# Reading mutations in a minibinder

The target is the nickel-type superoxide dismutase maturation protease from Streptomyces.

Target sequence: MVDQGREPTAMFGVAEVTGLSMVPTLLHRDQLLVHYGVEPRAGDVAVLRHPLQQDLLIVKRLVERRDGGWWVLGDNQDAEVTDSRAFGVVPCELVLGRVRARYRPIVAGRQRSIGVVLSWLVSAVRPVLSDRSVSRRLRAR

Starting binder sequence: NEAKEELKELKKTAYNLIKDLEKNIKFNEKKLARLEAKGGSPEDKKAIRKTKNLILMLKTVLPTAKVENKIYKAIFKILGIKDENQ

Computed backbone of the complex, before any changes:
């Protein structure tokens, strides 16, 4: 097998959140820094291929390993069920990368003082941390 | 003993993240310089903005990864765990 172009250039990418299943962790239109080719761990937020529509990319939290894959759940308890409760275990090969950070644009129309710009730079980009306590709460449901 | 093995894996993961971030920052800074030298078209301006955004995200995460690695080093020292990578 020839591994062309993967090593130096494709370790990180950007993806955009669509929908509300990860609220409040991620909001609609958040831009995500995705770290590909890393071993996923329970509690990670990950980008993955939908197991029943594999041209569709989705973002979920990895809750626990099951049968050679992952049980994944959305963080938003009020959203429609669009995770493993609906489609079951996600095979490991469909977990593409771990979300490391999210970028959230500042709403247009705000004052453009230096203080607002500096506040934007500090708050607009946040790490997305692994959270096993969220995974435990979701499992207990 | 199992807790020690998990700590070693977490530290290795933090170290690898730093390396991946540094490689991707260097790669994208070279890409940005090339795009800025070429520049001018709407497509080139969009690529410049996307590349700048990616570099910003990578550079924001890098200090966090370095702090995490330092925390694991301190934990290893307190617990007496040898770290062969450092």
């Amino acid at each position: 097998m020839v591994d062309q172009g993967r090593e130096p250039t494709a370790m990180f990418g950007v993806a955009e959140v669509t929908g509300l299943s990860m609220v409040p962790t991620l909001l609609h239109r958040d831009q995500l820094l995705v770290h590909y080719g890393v071993e996923p761990r329970a509690g990670d937020v990950a980008v993955l291929r939908h197991p029943l529509q594999q041209d569709l990319l989705i973002v979920k939290r990895l809750v626990e390993r099951r049968d050679g894959g992952w049980w994944v759940l959305g963080d938003n308890q009020d959203a429609e069920v669009t995770d493993s409760r609906a489609f079951g275990v996600v095979p490991c090969e469909l977990v593409l990368g771990r979300v490391r950070a999210r970028y959230r644009p500042i709403v247009a129309g705000r004052q453009r003082s230096i203080g607002v710009v500096l506040s934007w730079l500090v708050s607009a980009v946040r790490p997305v941390l692994s959270d096993r306590s969220v995974s435990r709460r979701l499992r207990a449901r | 003993n199992e807790a020690k093995e998990e700590l070693k894996e977490l530290k290795k993961t933090a170290y690898n993240l730093i390396k991946d971030l540094e490689k991707n920052i260097k790669f994208n800074e070279k890409k940005l310089a090339r795009l800025e030298a070429k520049g001018g078209s709407p497509e080139d301006k969009k690529a410049i903005r996307k590349t700048k955004n990616l570099i910003l995200m990578l550079k924001t995460v890098l200090p966090t990864a370095k702090v995490e690695n330092k925390i694991y080093k301190a934990i290893f020292k307190i617990l007496g765990i040898k770290d062969e990578n450092q």

Every structure and every verdict on binding here comes from computation, and none from experiment.

## Step 1

Binder Asp20 lies against target Phe12 and hydrogen-bonds to His35, while binder Leu56 has no steady target partner. What happens with Asp20 to Met and Leu56 to Phe?

Result: The pair underperforms in silico, so the start remains the incumbent, our best design so far. The variant cannot be placed reliably on the target. Methionine's inability to replace that hydrogen bond may contribute.

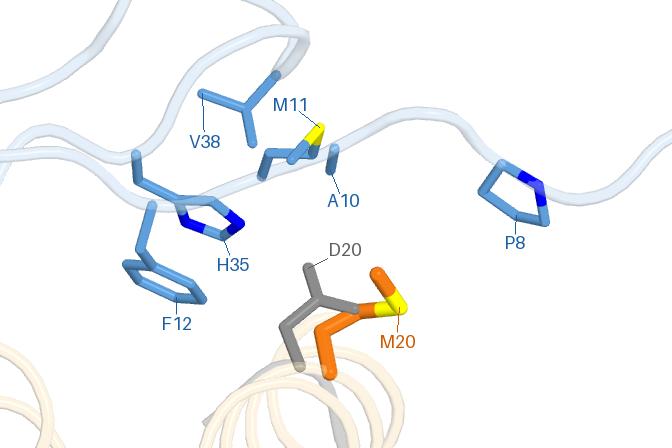
Asp20 to Met near target Phe12 and His35, with the old side chain gray, the new one orange and target residues blue. Only one of the repeated predictions is pictured each time, with dashes for its possible hydrogen bonds; some don't hold up in repeat predictions, and the text doesn't count them.

## Step 2

Binder Leu17, on the first helix, touches target Phe12 and Arg100. How does Leu17 to Phe fare?

Result: It outperforms the start by a wide margin in silico and becomes the incumbent. Phe17 keeps both partners and adds target His35, probably because a broad, flat ring spans this partly aromatic patch better than leucine.

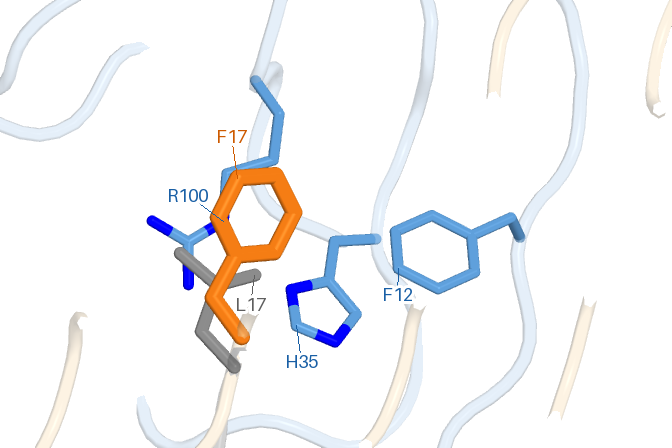
Leu17 to Phe beside target Phe12, His35 and Arg100.

## Step 3

Binder Glu6 grazes target Arg132, and binder Leu58, on the second helix, rests on target Phe12 and Leu33. What do you expect from Glu6 to Tyr with Leu58 to Trp?

Result: The mutations are predicted to destabilize the complex greatly, and no dependable arrangement emerges. Bulky tryptophan may crowd the interface, though its effect is not isolated.

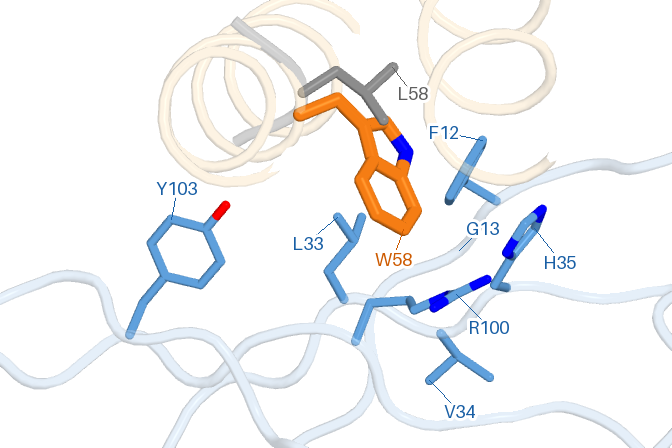
Leu58 to Trp, overlaid on the incumbent's pose, near target Phe12 and Leu33.

## Step 4

Binder Phe27 leans on target Glu7 and Pro8, while binder Glu6 still brushes target Arg132. What follows from Glu6 to Arg and Phe27 to Asn?

Result: In silico, the variant underperforms badly. Binder Arg6 approaches the similarly charged target Arg41, and binder Asn27 scarcely reaches target Thr9. Losing the ring's packing may outweigh contacts gained elsewhere with target Val14 and Leu32.

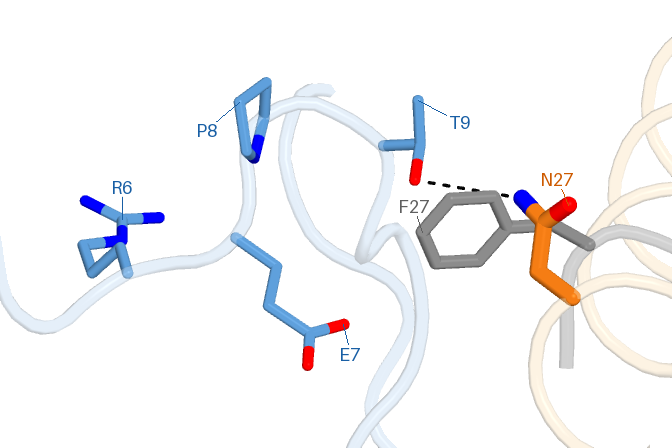
Phe27 to Asn beside target Glu7, Pro8 and Thr9.

## Step 5

Binder Leu10 just reaches target Arg41, and binder Leu58 sits on target Phe12 and Leu33. Where do Leu10 to Asp and Leu58 to Met take us?

Result: Together they are predicted to stabilize the complex, and both carry forward. Asp10 forms salt bridges with target Arg41 and Arg132, while Met58 keeps leucine's partners. Binder Glu6 now pairs with target Arg132 and binder Leu54 meets target Gly13, although binder Val61 leaves target Leu33. Complementary charge is a plausible reason, but methionine's flexibility could also help.

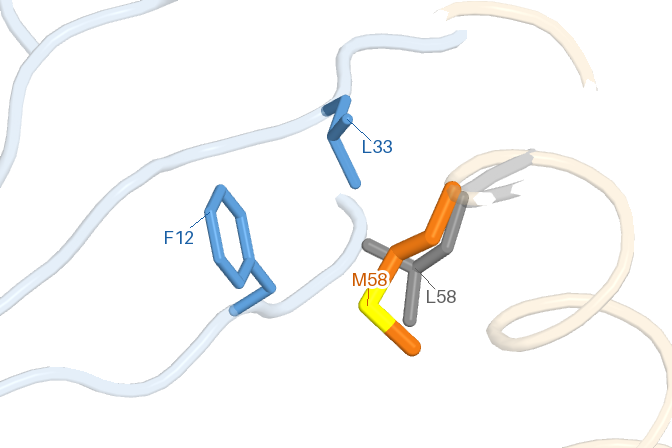
Leu58 to Met beside target Phe12 and Leu33.

## Step 6

Binder Met57 contacts target Val14, Gln31, Leu33 and Tyr103, with a backbone hydrogen bond to the last. Binder Thr64 touches target Pro127. What about Met57 to Phe with Thr64 to Met?

Result: This design outperforms the incumbent in silico and replaces it. Phe57 lacks the hydrogen bond but keeps those neighbours and adds target Leu32, Ala101 and Arg102. Met64 shifts to target Val125, and binder Val61 regains target Leu33. Fuller nonpolar coverage of the target's strands probably helps, though neither mutation can take sole credit.

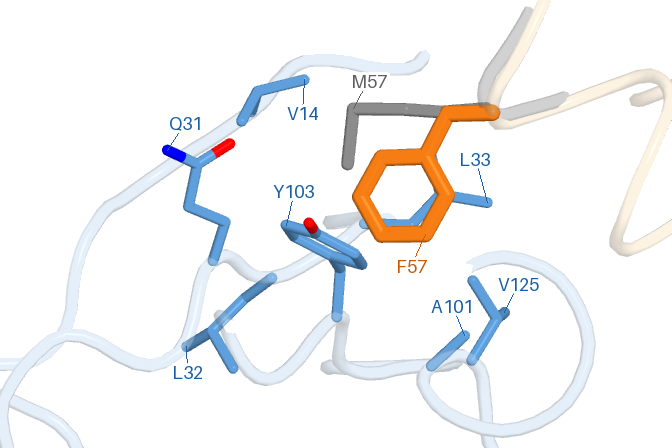
Met57 to Phe among target Val14, Leu33, Ala101 and Tyr103.

## Step 7

Binder Phe17 spans target Phe12, His35 and Arg100, and binder Leu21 also touches Phe12. How do Phe17 to Trp and Leu21 to Met compare?

Result: They underperform in silico. Met21 keeps target Phe12, whose backbone gains a hydrogen bond from binder Asn24, but Trp17 loses target His35. The double ring may fit this patch less well.

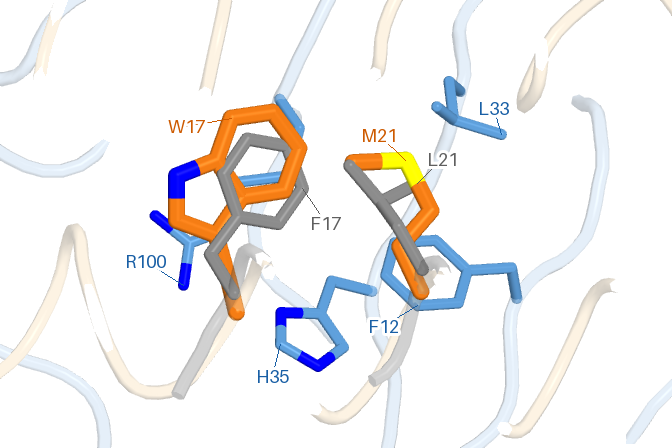
Phe17 to Trp and Leu21 to Met near target Phe12, His35 and Arg100.

## Step 8

Binder Glu6 has a salt bridge to target Arg132. Binder Asn24 touches target Phe12 and hydrogen-bonds to the backbone of target Ala10. What do Glu6 to Arg and Asn24 to Asp do?

Result: Predicted stability is about the same, and the incumbent stays. Binder Arg6 sits near the positive target Arg41 and Arg132 but hydrogen-bonds to target Ser130 and the Ala42 backbone. Binder Asp24 touches target Met11 and bonds to the Phe12 backbone. Binder Glu9 gains a salt bridge to target Arg41 as binder Asp10 loses its bridge to Arg132, so the exchanges may cancel.

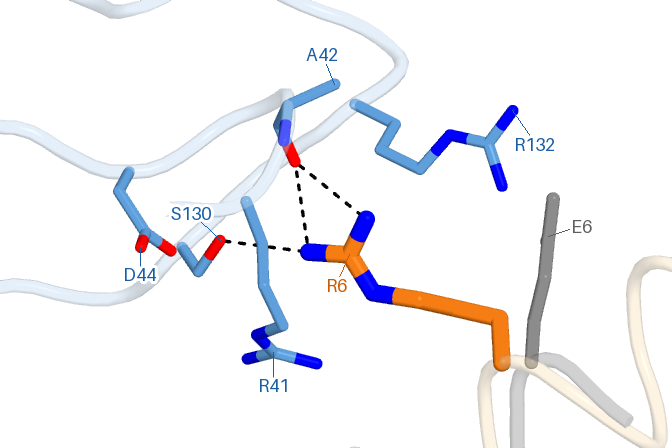
Glu6 to Arg near target Arg41, Ala42, Ser130 and Arg132.

## Step 9

Return to binder Phe17, set against target Phe12, His35 and Arg100. What is the effect of Phe17 to Tyr?

Result: The two tie, roughly, in silico, and phenylalanine stays. Tyrosine keeps the same partners, suggesting that the ring matters and the added hydroxyl is merely tolerated.

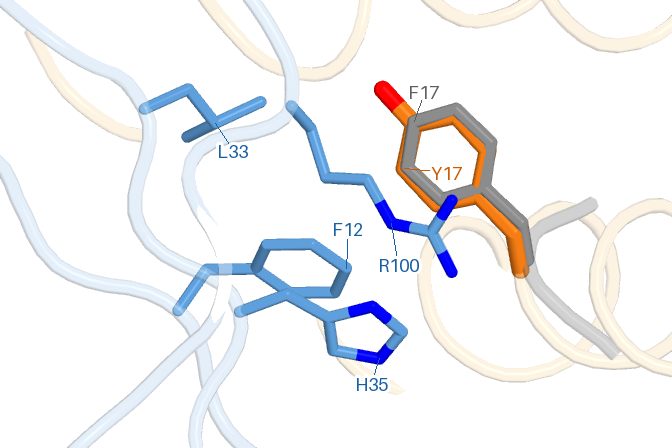
Phe17 to Tyr beside target Phe12, His35 and Arg100.

## Step 10

Binder Asp20 now touches target Ala10, Phe12 and His35, still hydrogen-bonding to the histidine. Binder Met64 rests on target Val125. What comes of Asp20 to Phe with Met64 to Ile?

Result: A large destabilization is predicted. With no trustworthy placement of the binder, contacts cannot tell us which mutation is responsible.

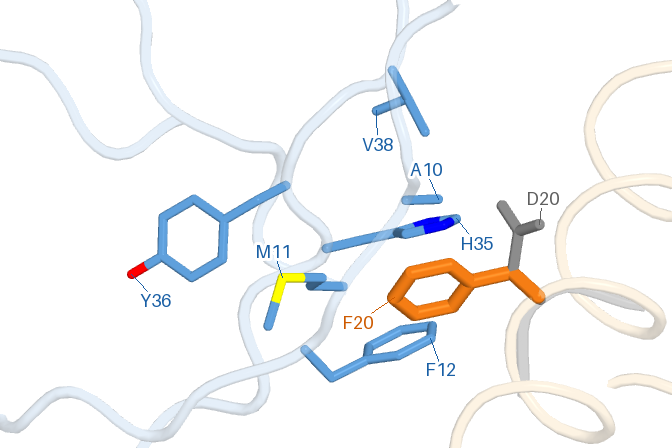
Asp20 to Phe, overlaid on the incumbent's pose, near target Ala10, Phe12 and His35.

## Step 11

And what of binder Asp20 to Phe alone, replacing the same hydrogen-bond partner of target His35?

Result: It underperforms severely in silico, again without a reliable pose. This mutation therefore suffices for a large loss, perhaps because the site needs a small hydrogen-bonding side chain.

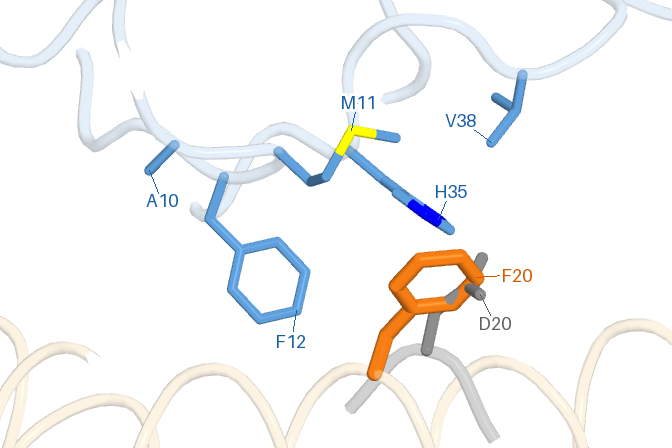
Asp20 to Phe near target Ala10, Phe12 and His35.

## Step 12

With binder Asp20 bonded to target His35 and binder Met64 on target Val125, how would you rank Asp20 to Met plus Met64 to Tyr?

Result: The pair is predicted to destabilize the complex sharply. Met20 touches target Phe12 and His35 without the hydrogen bond, and Tyr64 moves to target Pro127. Binder Phe17 loses target His35, though binder Thr13 gains a hydrogen bond to target Arg41. Every variant lacking Asp20 has fallen behind, which suggests that nonpolar packing cannot replace it.

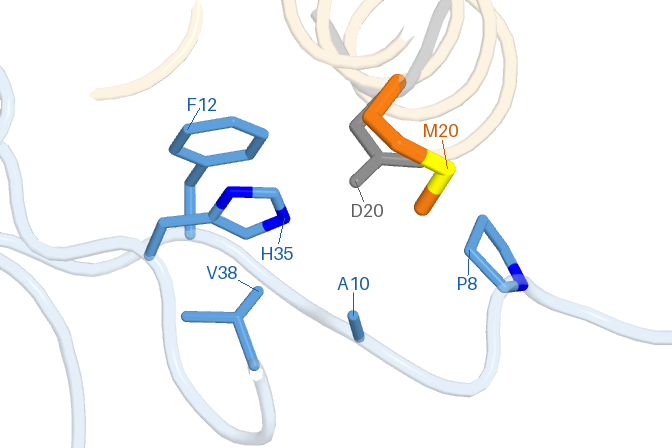
Asp20 to Met beside target Phe12 and His35.

## Step 13

Binder Glu6 pairs with target Arg132. What does reversing its charge, Glu6 to Arg, do by itself?

Result: Little changes in silico, and the incumbent holds. As in step 8, hydrogen bonds form to target Ala42 and Ser130, while binder Glu9 gains a salt bridge and binder Asp10 loses one. The new bonds may offset repulsion. This also points to Phe27 to Asn as the likelier problem in step 4, albeit on an earlier incumbent.

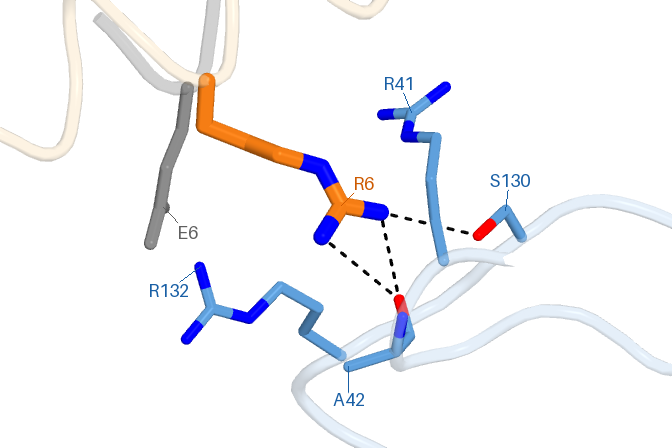
Glu6 to Arg among target Arg41, Ala42, Ser130 and Arg132.

## Step 14

Consider that same salt bridge to target Arg132. What if the binder keeps the charge but shortens the side chain, with Glu6 to Asp?

Result: The variant performs about level in silico and is not kept. Asp6 only grazes target Arg41, and binder Phe57 loses target Val14. The salt bridge from position 6 appears dispensable.

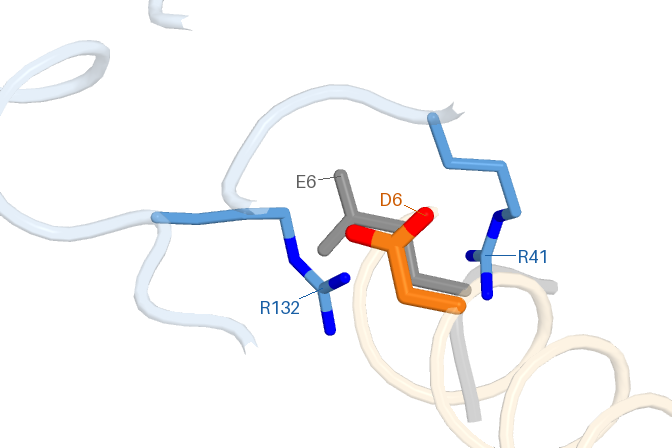
Glu6 to Asp near target Arg41 and Arg132.

## Step 15

Binder Thr60 lies against target Val125. How does Thr60 to Ile play out?

Result: The prediction hardly moves, so threonine remains. Isoleucine touches the same valine, suggesting that either branched side chain serves.

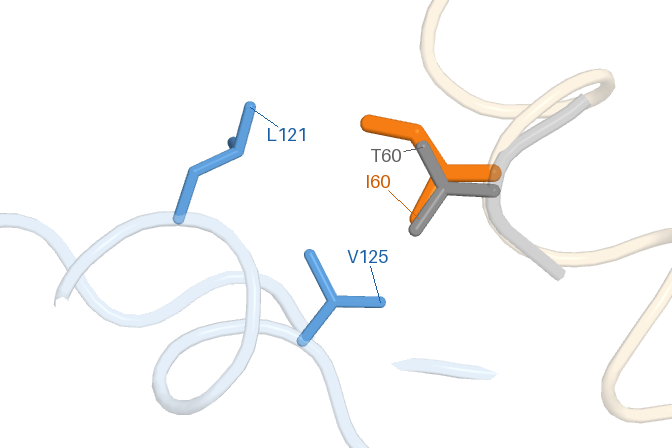
Thr60 to Ile near target Leu121 and Val125.

## Step 16

Binder Glu9 touches target Arg41, and binder Phe17 meets target Phe12, His35 and Arg100. What is your call on Glu9 to Lys with Phe17 to Trp?

Result: The combination underperforms in silico. Lys9 still touches target Arg41, which gains a salt bridge from binder Glu6, and binder Asn24 bonds to the target's Phe12 backbone. Trp17 again loses target His35, a plausible cause, although tryptophan is never tested alone.

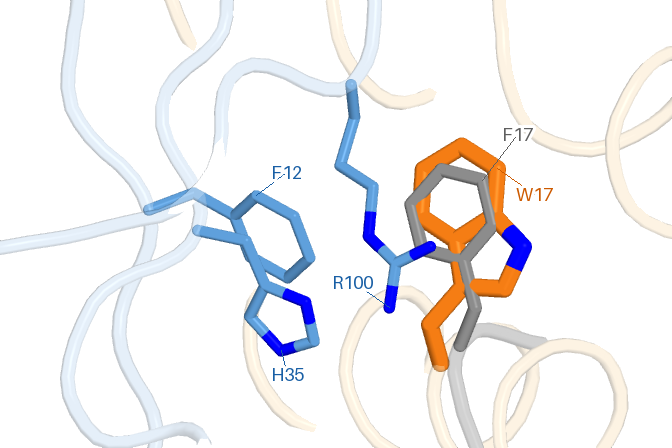
Phe17 to Trp beside target Phe12, His35 and Arg100.

## What does this target want?

The best design is the one from step 6, which far outperforms the start in silico and has a confidently modelled interface. It carries Leu10 to Asp, Leu17 to Phe, Met57 to Phe, Leu58 to Met and Thr64 to Met.

Final sequence: NEAKEELKEDKKTAYNFIKDLEKNIKFNEKKLARLEAKGGSPEDKKAIRKTKNLILFMKTVLPMAKVENKIYKAIFKILGIKDENQ

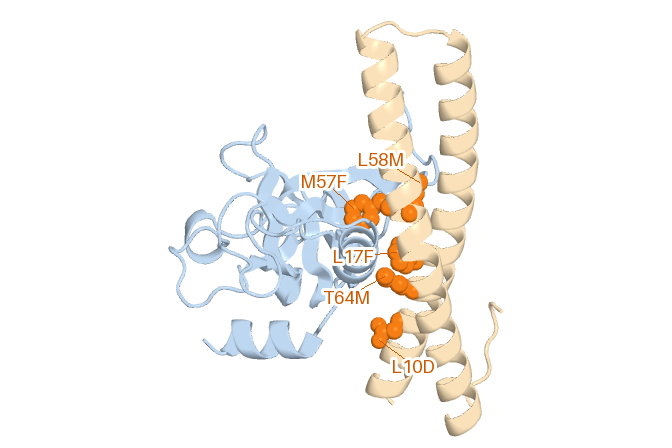
The final complex, with the target pale blue, the binder pale orange and side chains that differ from the start as orange spheres.

On the binder's first helix, the predictions favor phenylalanine or tyrosine at 17 and a hydrogen-bonding aspartate at 20, both against target Phe12 and His35. They also favor a design with an acid at 10, facing target Arg41 and Arg132.

On the second helix, they favor nonpolar Phe57, Met58 and Met64 across the target's strands, though each, like Asp10, is tested only within a pair of mutations. Binder position 6 tolerates either charge, and 60 accepts threonine or isoleucine.

The predictions argue most clearly against large nonpolar side chains at binder position 20. Less conclusively, they also disfavor tryptophan at 17 or 58 and asparagine at 27.